# Interface edits in a minibinder against a putative cyclic-nucleotide phosphodiesterase

The starting design was a 69-residue minibinder that laid one strand alongside a strand of its target, a putative 2',3'-cyclic-nucleotide 3'-phosphodiesterase from leotiomyceta. All structures were modelled, and every statement about binding is a prediction from those models, not a measurement.

Target sequence: MPGSSLWLTPPPTHPLHAVITKLIEATLPAHFPDESPRPPSFSPHLTLTSGVDPSTYGDQPQEWLDSIPFPAASKVAVRFESVKSQDVYYRRCYIKCGFDGAKDVAAIARARGVEGEDEVGPKTQAWLSEWKQAFGPHVSLM

Starting design: MRPRVYFDPDRGTIYIDRGGRRHELERFDDDLNFYQISLHIARDNDDDDDDDDDFDDYEAQFLRRLYDQ

Predicted structure:
């Protein structure tokens, strides 16, 4: 069953959008020419949650998205902490981001997009704990 | 020898280390706020068969645990 995702993205006019796009499409492929066989470009994003069933939004996906009580943009602060480029799995390069800056918006995304509860609900909180332990918020570059 | 990619949080710089030489790739001079939320609609049912070798062990393990396949 396909599942849709909720993404946090830089606005198209923000300098971060251009910088990450350049890393994805040009800079990193130039340094790793034999290791980029997957799509040559993808949009800069941080996945908040995935597995949103299409029946959740039906034929009105934008109206559904607009109904979710996400915090104002000025209250969402995702910080870059480090970059990982592991030798064992070197097909990937990603920016590891701060959990504390992403956790509240990810909880809302998960609760409303997947679990069907308020973000303080038990399924959402269990997911958030596993997400933190597994990999947490990140921005893929390769 | 494979190059390694690093991030300097004090300078906001991503750089590459190739053979002991460091080269700046990009600099992030602004606050790093993501503030646009979008729905990315899935195209097929093979998303959870994505190559778990493309992520570190934590992400691959987390994706395998997700119910939504």
């Amino acid at each position: 069953m396909p599942g849709s995702s909720l993404w946090l993205t830089p606005p198209p006019t923000h300098p971060l959008h251009a910088v990450i796009t350049k890393l994805i499409e040009a800079t990193l492929p130039a340094h790793f020419p034999d290791e980029s066989p997957r799509p040559p470009s993808f949009s800069p994003h941080l996945t908040l949650t995935s597995g949103v069933d299409p029946s959740t939004y039906g034929d009105q996906p934008q109206e559904w998205l607009d109904s979710i009580p996400f915090p104002a943009a000025s209250k969402v602060a995702v910080r870059f902490e480090s970059v990982k480029s592991q030798d064992v799995y070197y097909r990937r390069c990603y920016i590891k981001c701060g959990f504390d800056g992403a956790k509240d918006v990810a909880a809302i995304a998960r609760a409303r997009g997947v679990e069907g509860e308020d973000e303080v609900g038990p399924k959402t909180q269990a997911w958030l704990s596993e997400w933190k332990q597994a990999f947490g918020p990140h921005v893929s570059l390769m | 020898m494979r190059p390694r990619v690093y991030f300097d949080p004090d300078r906001g710089t991503i750089y590459i280390d190739r053979g002991g030489r460091r080269h700046e790739l990009e600099r992030f001079d602004d606050d790093l706020n993501f503030y646009q939320i979008s729905l990315h609609i899935a195209r097929d049912n093979d998303d959870d068969d994505d190559d778990d070798d493309d992520f570190d062990d934590y992400e691959a393990q987390f994706l395998r645990r997700l119910y939504d396949q």

Binder residues 36 to 40 formed backbone hydrogen bonds with target Ser5, Trp7 and Thr9. Binder Phe7, Phe28, Leu32 and Phe34 covered a hydrophobic surface around target Leu16 and Phe80. Below, target residues are labelled as such, and all others are the binder's.

## Mutant 1

The edit was asparagine in place of Phe28, a loop residue resting against target Leu16, Val19 and Phe80. Predicted affinity decreased. The complex could not be modelled reliably, perhaps because a small amide covers this nonpolar patch poorly.

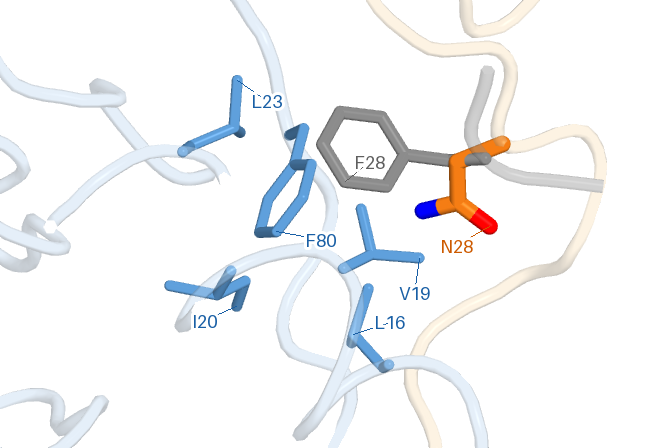
Asparagine (orange) in place of Phe28 (gray), with target Leu16, Val19 and Phe80 (blue). The close-ups each come from a single predicted structure, whose polar contacts are dashed; the text counts only contacts that most of the models share.

## Mutant 2

Proline was put in place of Asp30, which lay in a loop without a consistent target partner. Predicted affinity increased, and this mutant became the parent. The binder shifted, forming backbone hydrogen bonds from Pro30 to target Phe80 and from Asn33 to target His14. Proline may have stiffened the loop in a favorable shape.

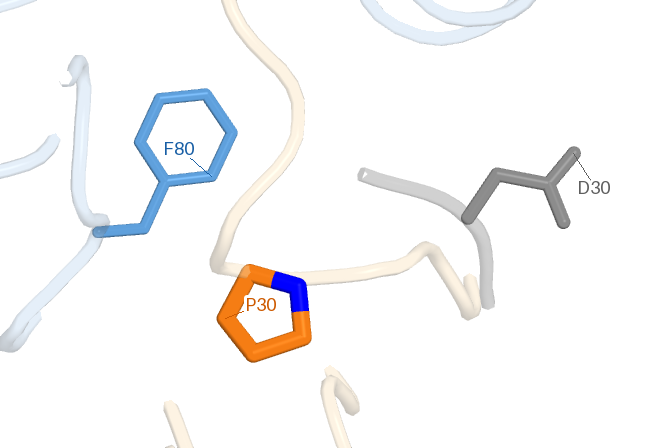
Proline in place of Asp30 near target Phe80, with the earlier binder overlaid on the new pose.

## Mutant 3

This mutant had alanine in place of Phe28, on the hydrophobic patch, and serine in place of Gln36, which hydrogen-bonded to target Thr9 and touched target Pro11. Predicted affinity decreased sharply, and no dependable pose emerged. Mutant 1 made loss of the ring a plausible cause, although the edits were not separated.

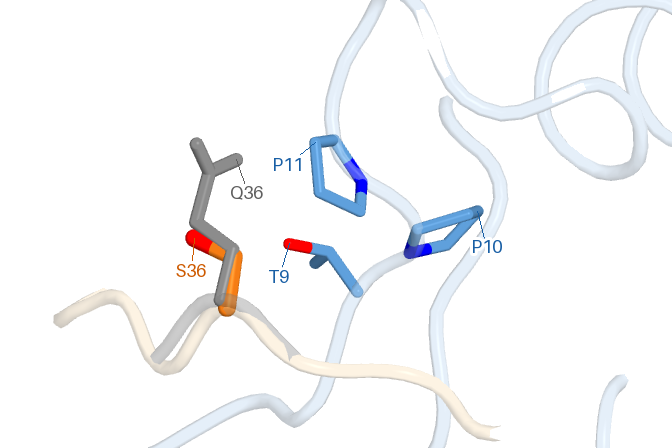
Serine in place of Gln36, with target Thr9, Pro10 and Pro11.

## Mutant 4

Serine went in place of Pro3, a loop residue touching target Phe32. The result was a decrease in predicted affinity. Serine kept that partner, so the contacts offered no clear explanation.

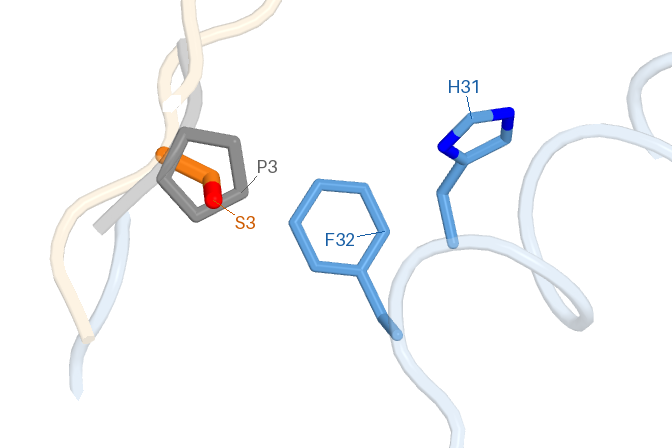
Serine in place of Pro3, beside target His31 and Phe32.

## Mutant 5

The edits were asparagine in place of Ser38, backbone-paired with target Trp7, and tyrosine in place of Leu66, which lay against target Phe70 and Ala73. Predicted affinity decreased. Asn38 gained a hydrogen bond to target Thr9 while Gln36 lost one, and Tyr66 only grazed target Glu130. Losing leucine's nonpolar packing may have contributed.

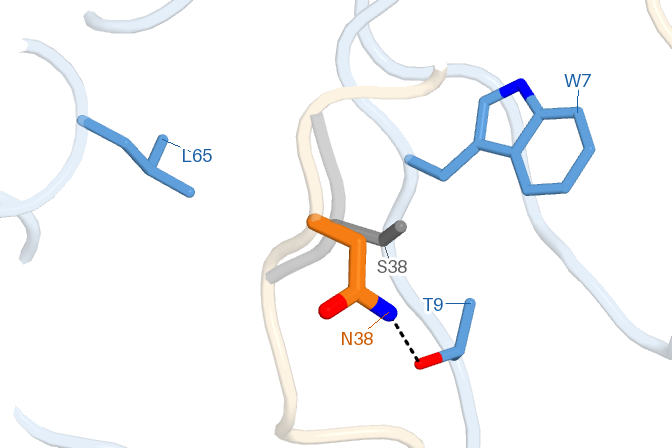
Asparagine in place of Ser38, with target Trp7, Thr9 and Leu65.

## Mutant 6

Glutamine in place of Leu25, a strand residue touching target Thr27 and His31, accompanied tryptophan in place of Ser38, opposite target Trp7. A large decrease in predicted affinity followed, and the binder's placement became uncertain. Either lost hydrophobic contact or crowding of the paired strands could have been responsible.

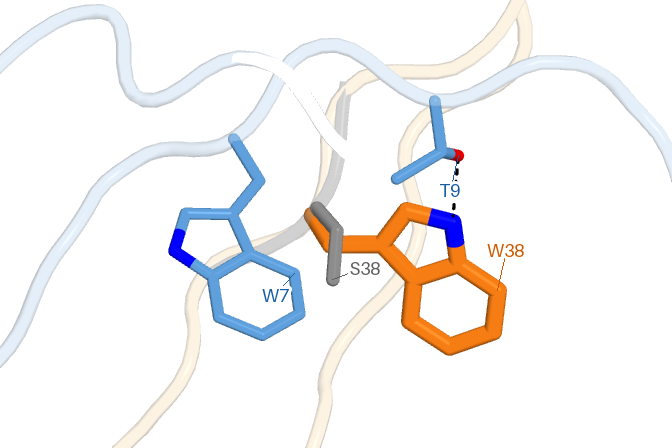
Tryptophan in place of Ser38, with target Trp7 and Thr9.

## Mutant 7

Arginine was put in place of Pro30, backbone-bonded to target Phe80, and glutamine in place of Phe62, which leaned on target Pro61 and Gln62. Predicted affinity decreased greatly. No reliable pose was found, possibly because a loop restraint and an aromatic contact were removed together.

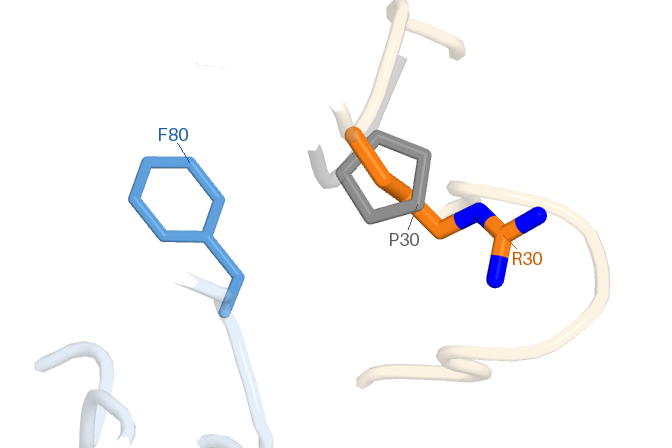
Arginine in place of Pro30, near target Phe80.

## Mutant 8

The edit was threonine in place of Tyr35, which touched target Pro11 and His14 just before the paired strand. Predicted affinity increased, and the edit was kept. Thr35 made a backbone hydrogen bond with target Thr9 and contacted target Ala73. Its branched side chain favors extended backbones, which may have helped the pairing.

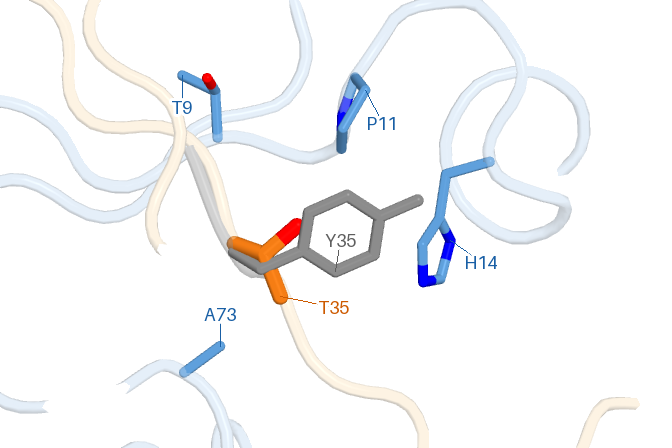
Threonine in place of Tyr35, with target Thr9, Pro11, His14 and Ala73.

## Mutant 9

Two loops received edits: threonine in place of Asp31, which grazed target Arg79, and tyrosine in place of Phe55, which met target Arg38, Pro39 and Phe42. Predicted affinity was essentially unchanged, and the parent was retained. Thr31 had no stable partner and Tyr55 kept only target Pro39, suggesting that the lost contacts mattered little or that the edits offset each other.

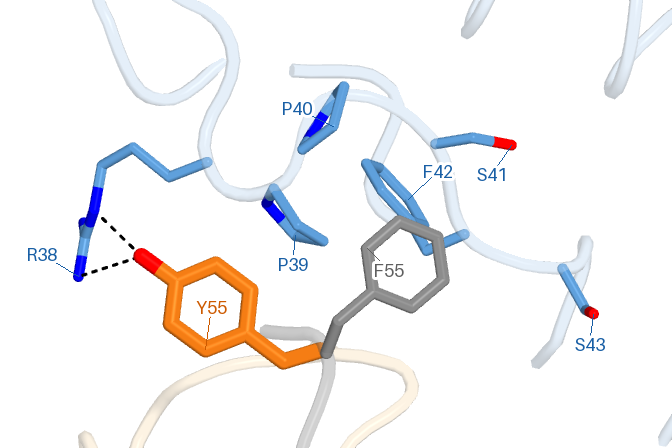
Tyrosine in place of Phe55, with target Arg38, Pro39 and Phe42.

## Mutant 10

Methionine went in place of Glu26, which formed a salt bridge with target Lys22, and valine in place of Leu39, which sat among target Leu6, Tyr57, Pro61 and Trp64. Predicted affinity decreased steeply, with no trustworthy model of the complex. Methionine cannot pair charges and valine has less reach than leucine, so either may have contributed.

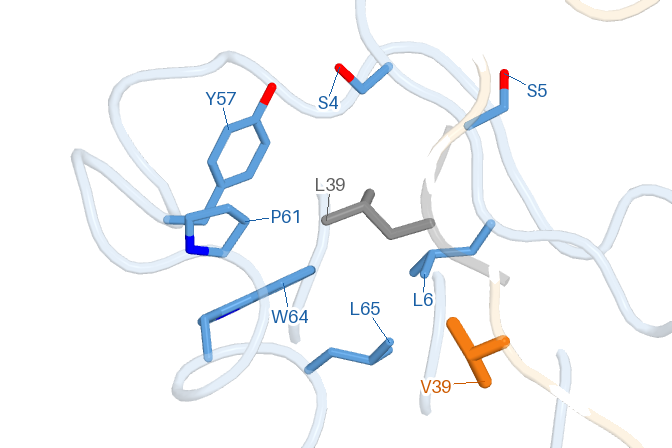
Valine in place of Leu39, overlaid on the parent's pose, with target Leu6, Tyr57, Pro61 and Trp64.

## Mutant 11

This mutant carried glutamate in place of Phe7, which lay across target residues 80 to 83, and glutamine in place of Arg64, which hydrogen-bonded to the target backbone at Leu65, Asp66 and Ile68. The decrease in predicted affinity was large, and the pose was unresolved. Charge on a largely nonpolar surface and the loss of arginine's donors were both plausible causes.

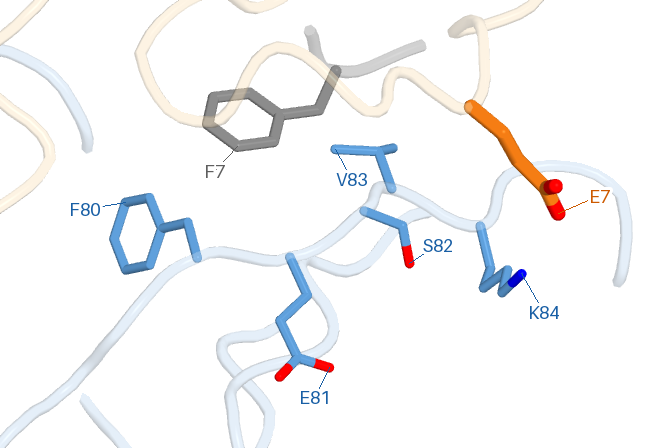
Glutamate in place of Phe7, overlaid on the parent's pose, with target Phe80 through Lys84.

## Mutant 12

Glutamine was put in place of Arg18, hydrogen-bonded to target His31, and threonine in place of Arg64, which held the backbone around target Asp66. Predicted affinity decreased. Gln18 scarcely reached target His31, and Thr64 made only a backbone hydrogen bond to target Gln62. The shorter side chains probably could not span the same gaps.

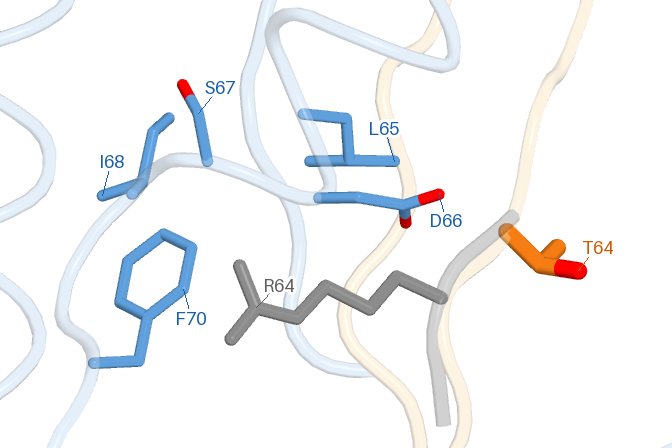
Threonine in place of Arg64, with target Leu65, Asp66, Ile68 and Phe70.

## Mutant 13

The edits were serine in place of Asp31, lightly touching target Arg79, and methionine in place of His40, which paired with target Ser5 and lay against target Trp7. Predicted affinity increased, and both were carried forward. Ser31 had no consistent partner and Met40 kept histidine's contacts, while new hydrogen bonds joined Ser38 to target Thr9 and Asp68 to target Ser74. Methionine may suit the tryptophan ring better, but its effect was not isolated.

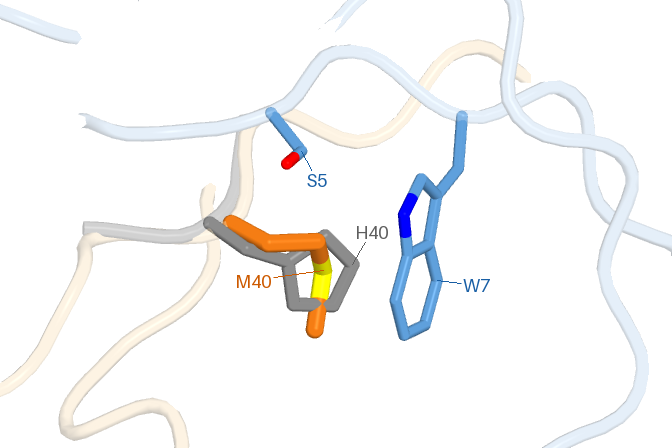
Methionine in place of His40, with target Ser5 and Trp7.

## Mutant 14

Serine went in place of Gln36 and alanine in place of Ser38, two strand residues whose side chains hydrogen-bonded to target Thr9. An increase in predicted affinity made this the new parent. Both side-chain bonds disappeared, but backbone pairing persisted, and Thr35 gained contact with target Val76, as did Ile37 with target Leu48. Smaller side chains may have let the strand settle more closely.

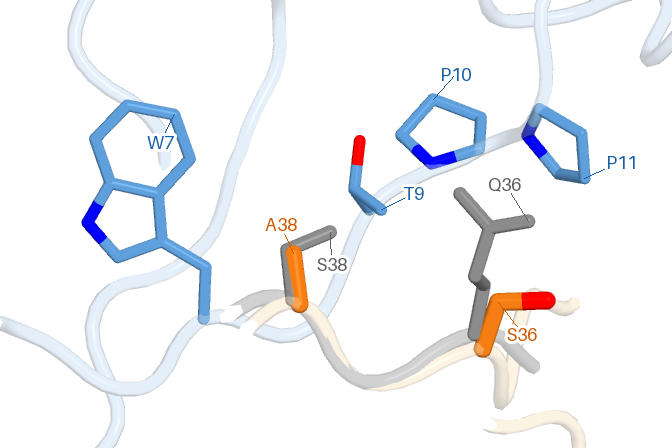
Serine in place of Gln36 and alanine in place of Ser38, with target Trp7, Thr9 and Pro11.

## Mutant 15

Asparagine in place of Leu32, a loop residue against target His14, Pro15 and Leu16, accompanied phenylalanine in place of Leu63, backbone-bonded to target Gln62. Predicted affinity decreased markedly. Asn32 now met target Leu16, Val78 and Phe80, Phe63 touched target Pro61 and Gln62, and Arg2 lost its salt bridge to target Glu35. An amide in such nonpolar surroundings may have been part of the cost.

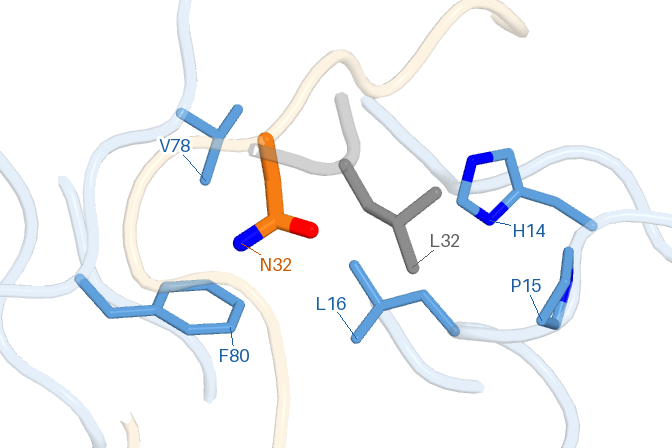
Asparagine in place of Leu32, with target His14, Leu16, Val78 and Phe80.

## Mutant 16

Tryptophan was put in place of Phe34, nestled among target Leu8, Pro10, Leu16 and Val78, and valine in place of Ala42, which touched target Gly3 and hydrogen-bonded to target Ser4. Predicted affinity decreased sharply. Trp34 additionally reached target Phe80 and Val139, but Val42 only brushed its partners, and Asp54 lost hydrogen bonds to target Thr47 and His138. Extra bulk at either end of the strand may have disturbed its seating.

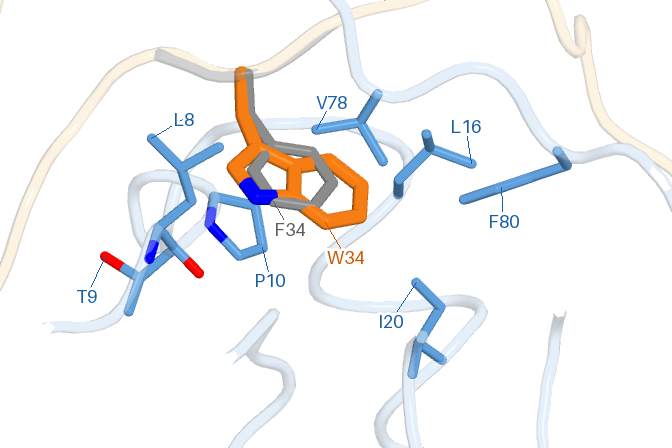
Tryptophan in place of Phe34, with target Leu8, Pro10, Leu16, Val78 and Phe80.

## Mutant 17

This mutant had methionine in place of Arg2, salt-bridged to target Glu35, and tryptophan in place of Phe7, on target residues 80 to 83. There was a large decrease in predicted affinity. Met2 retained only target Phe32, while Trp7 bonded to the backbone of target Phe80 but left target Val83. The lost charge pair, a poorer ring fit or both could explain it.

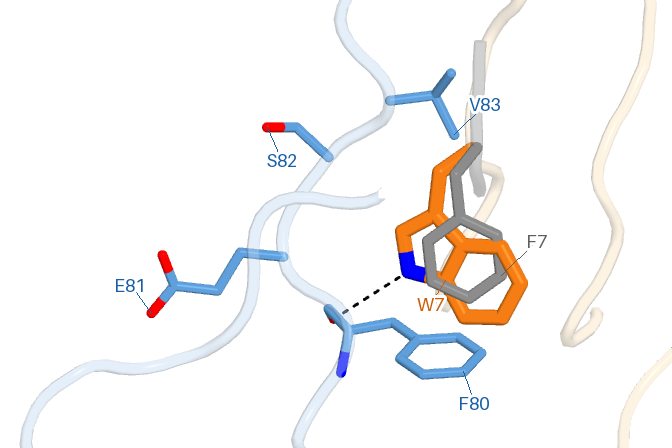
Tryptophan in place of Phe7, with target Phe80 through Val83.

## Mutant 18

The edit was isoleucine in place of Asp68, near the binder's C terminus, which hydrogen-bonded to target Ala73 and Ser74. Predicted affinity decreased greatly. The binder shifted, with Ile68 lying against target Leu65 and Phe70. Aspartate had probably provided a polar anchor that hydrophobic contact could not replace.

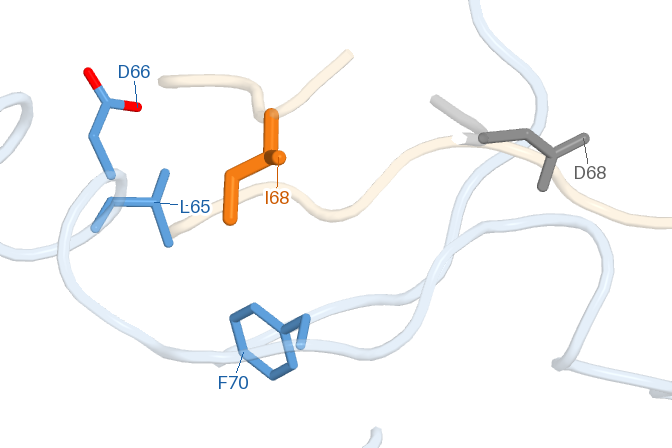
Isoleucine in place of Asp68 near target Leu65, Asp66 and Phe70, with the earlier binder overlaid on the new pose.

## Mutant 19

Lysine went in place of Met40, the strand residue resting on target Trp7. Predicted affinity decreased. Lys40 preserved that contact and the backbone bonds, but Thr35 lost its packing against target Ala73 and Val76. The local contacts did not explain the result, though partly burying a charge may have been costly.

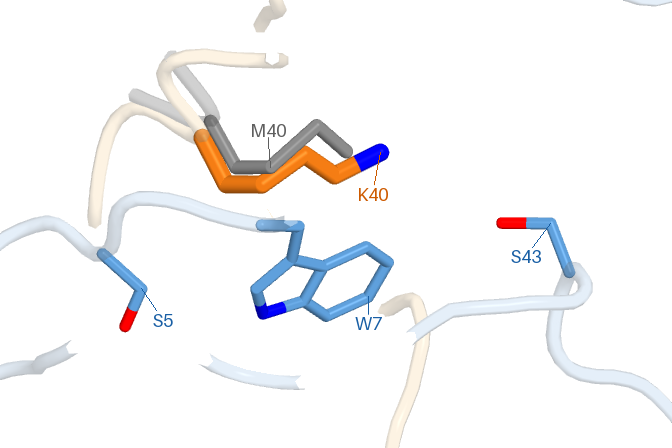
Lysine in place of Met40, with target Ser5, Trp7 and Ser43.

## The final design and what the predictions favored

Mutant 14 was the best design, with predicted affinity far above that of the start. It had acquired Pro30, Ser31, Thr35, Ser36, Ala38 and Met40.

Final design: MRPRVYFDPDRGTIYIDRGGRRHELERFDPSLNFTSIALMIARDNDDDDDDDDDFDDYEAQFLRRLYDQ

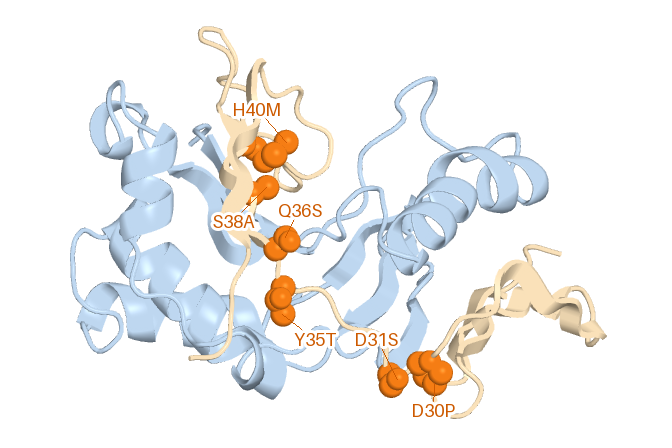
The final complex, with the target pale blue, the binder pale orange and side chains that differ from the start as orange spheres.

The predictions favored a binder strand paired through its backbone with target residues 5 to 9. That strand fared best with small residues at 36 and 38, nonpolar Ile37, Leu39 and Met40, and Pro30 and Thr35 in the preceding loop. Phe7, Phe28, Leu32 and Phe34 supplied hydrophobic cover around target Leu16 and Phe80. Polar anchors completed the modelled interface: Arg2 and Glu26 paired with target Glu35 and Lys22, Arg64 held target backbone, and Asp68 bonded to target Ser74.

Single edits argued against asparagine at 28, serine at 3, lysine at 40 and isoleucine at 68. Paired edits suggested, less certainly, avoiding polar groups at hydrophobic contacts, tryptophan at 7, 34 or 38, and removal of the charged anchors. Added contacts alone did not ensure higher predicted affinity.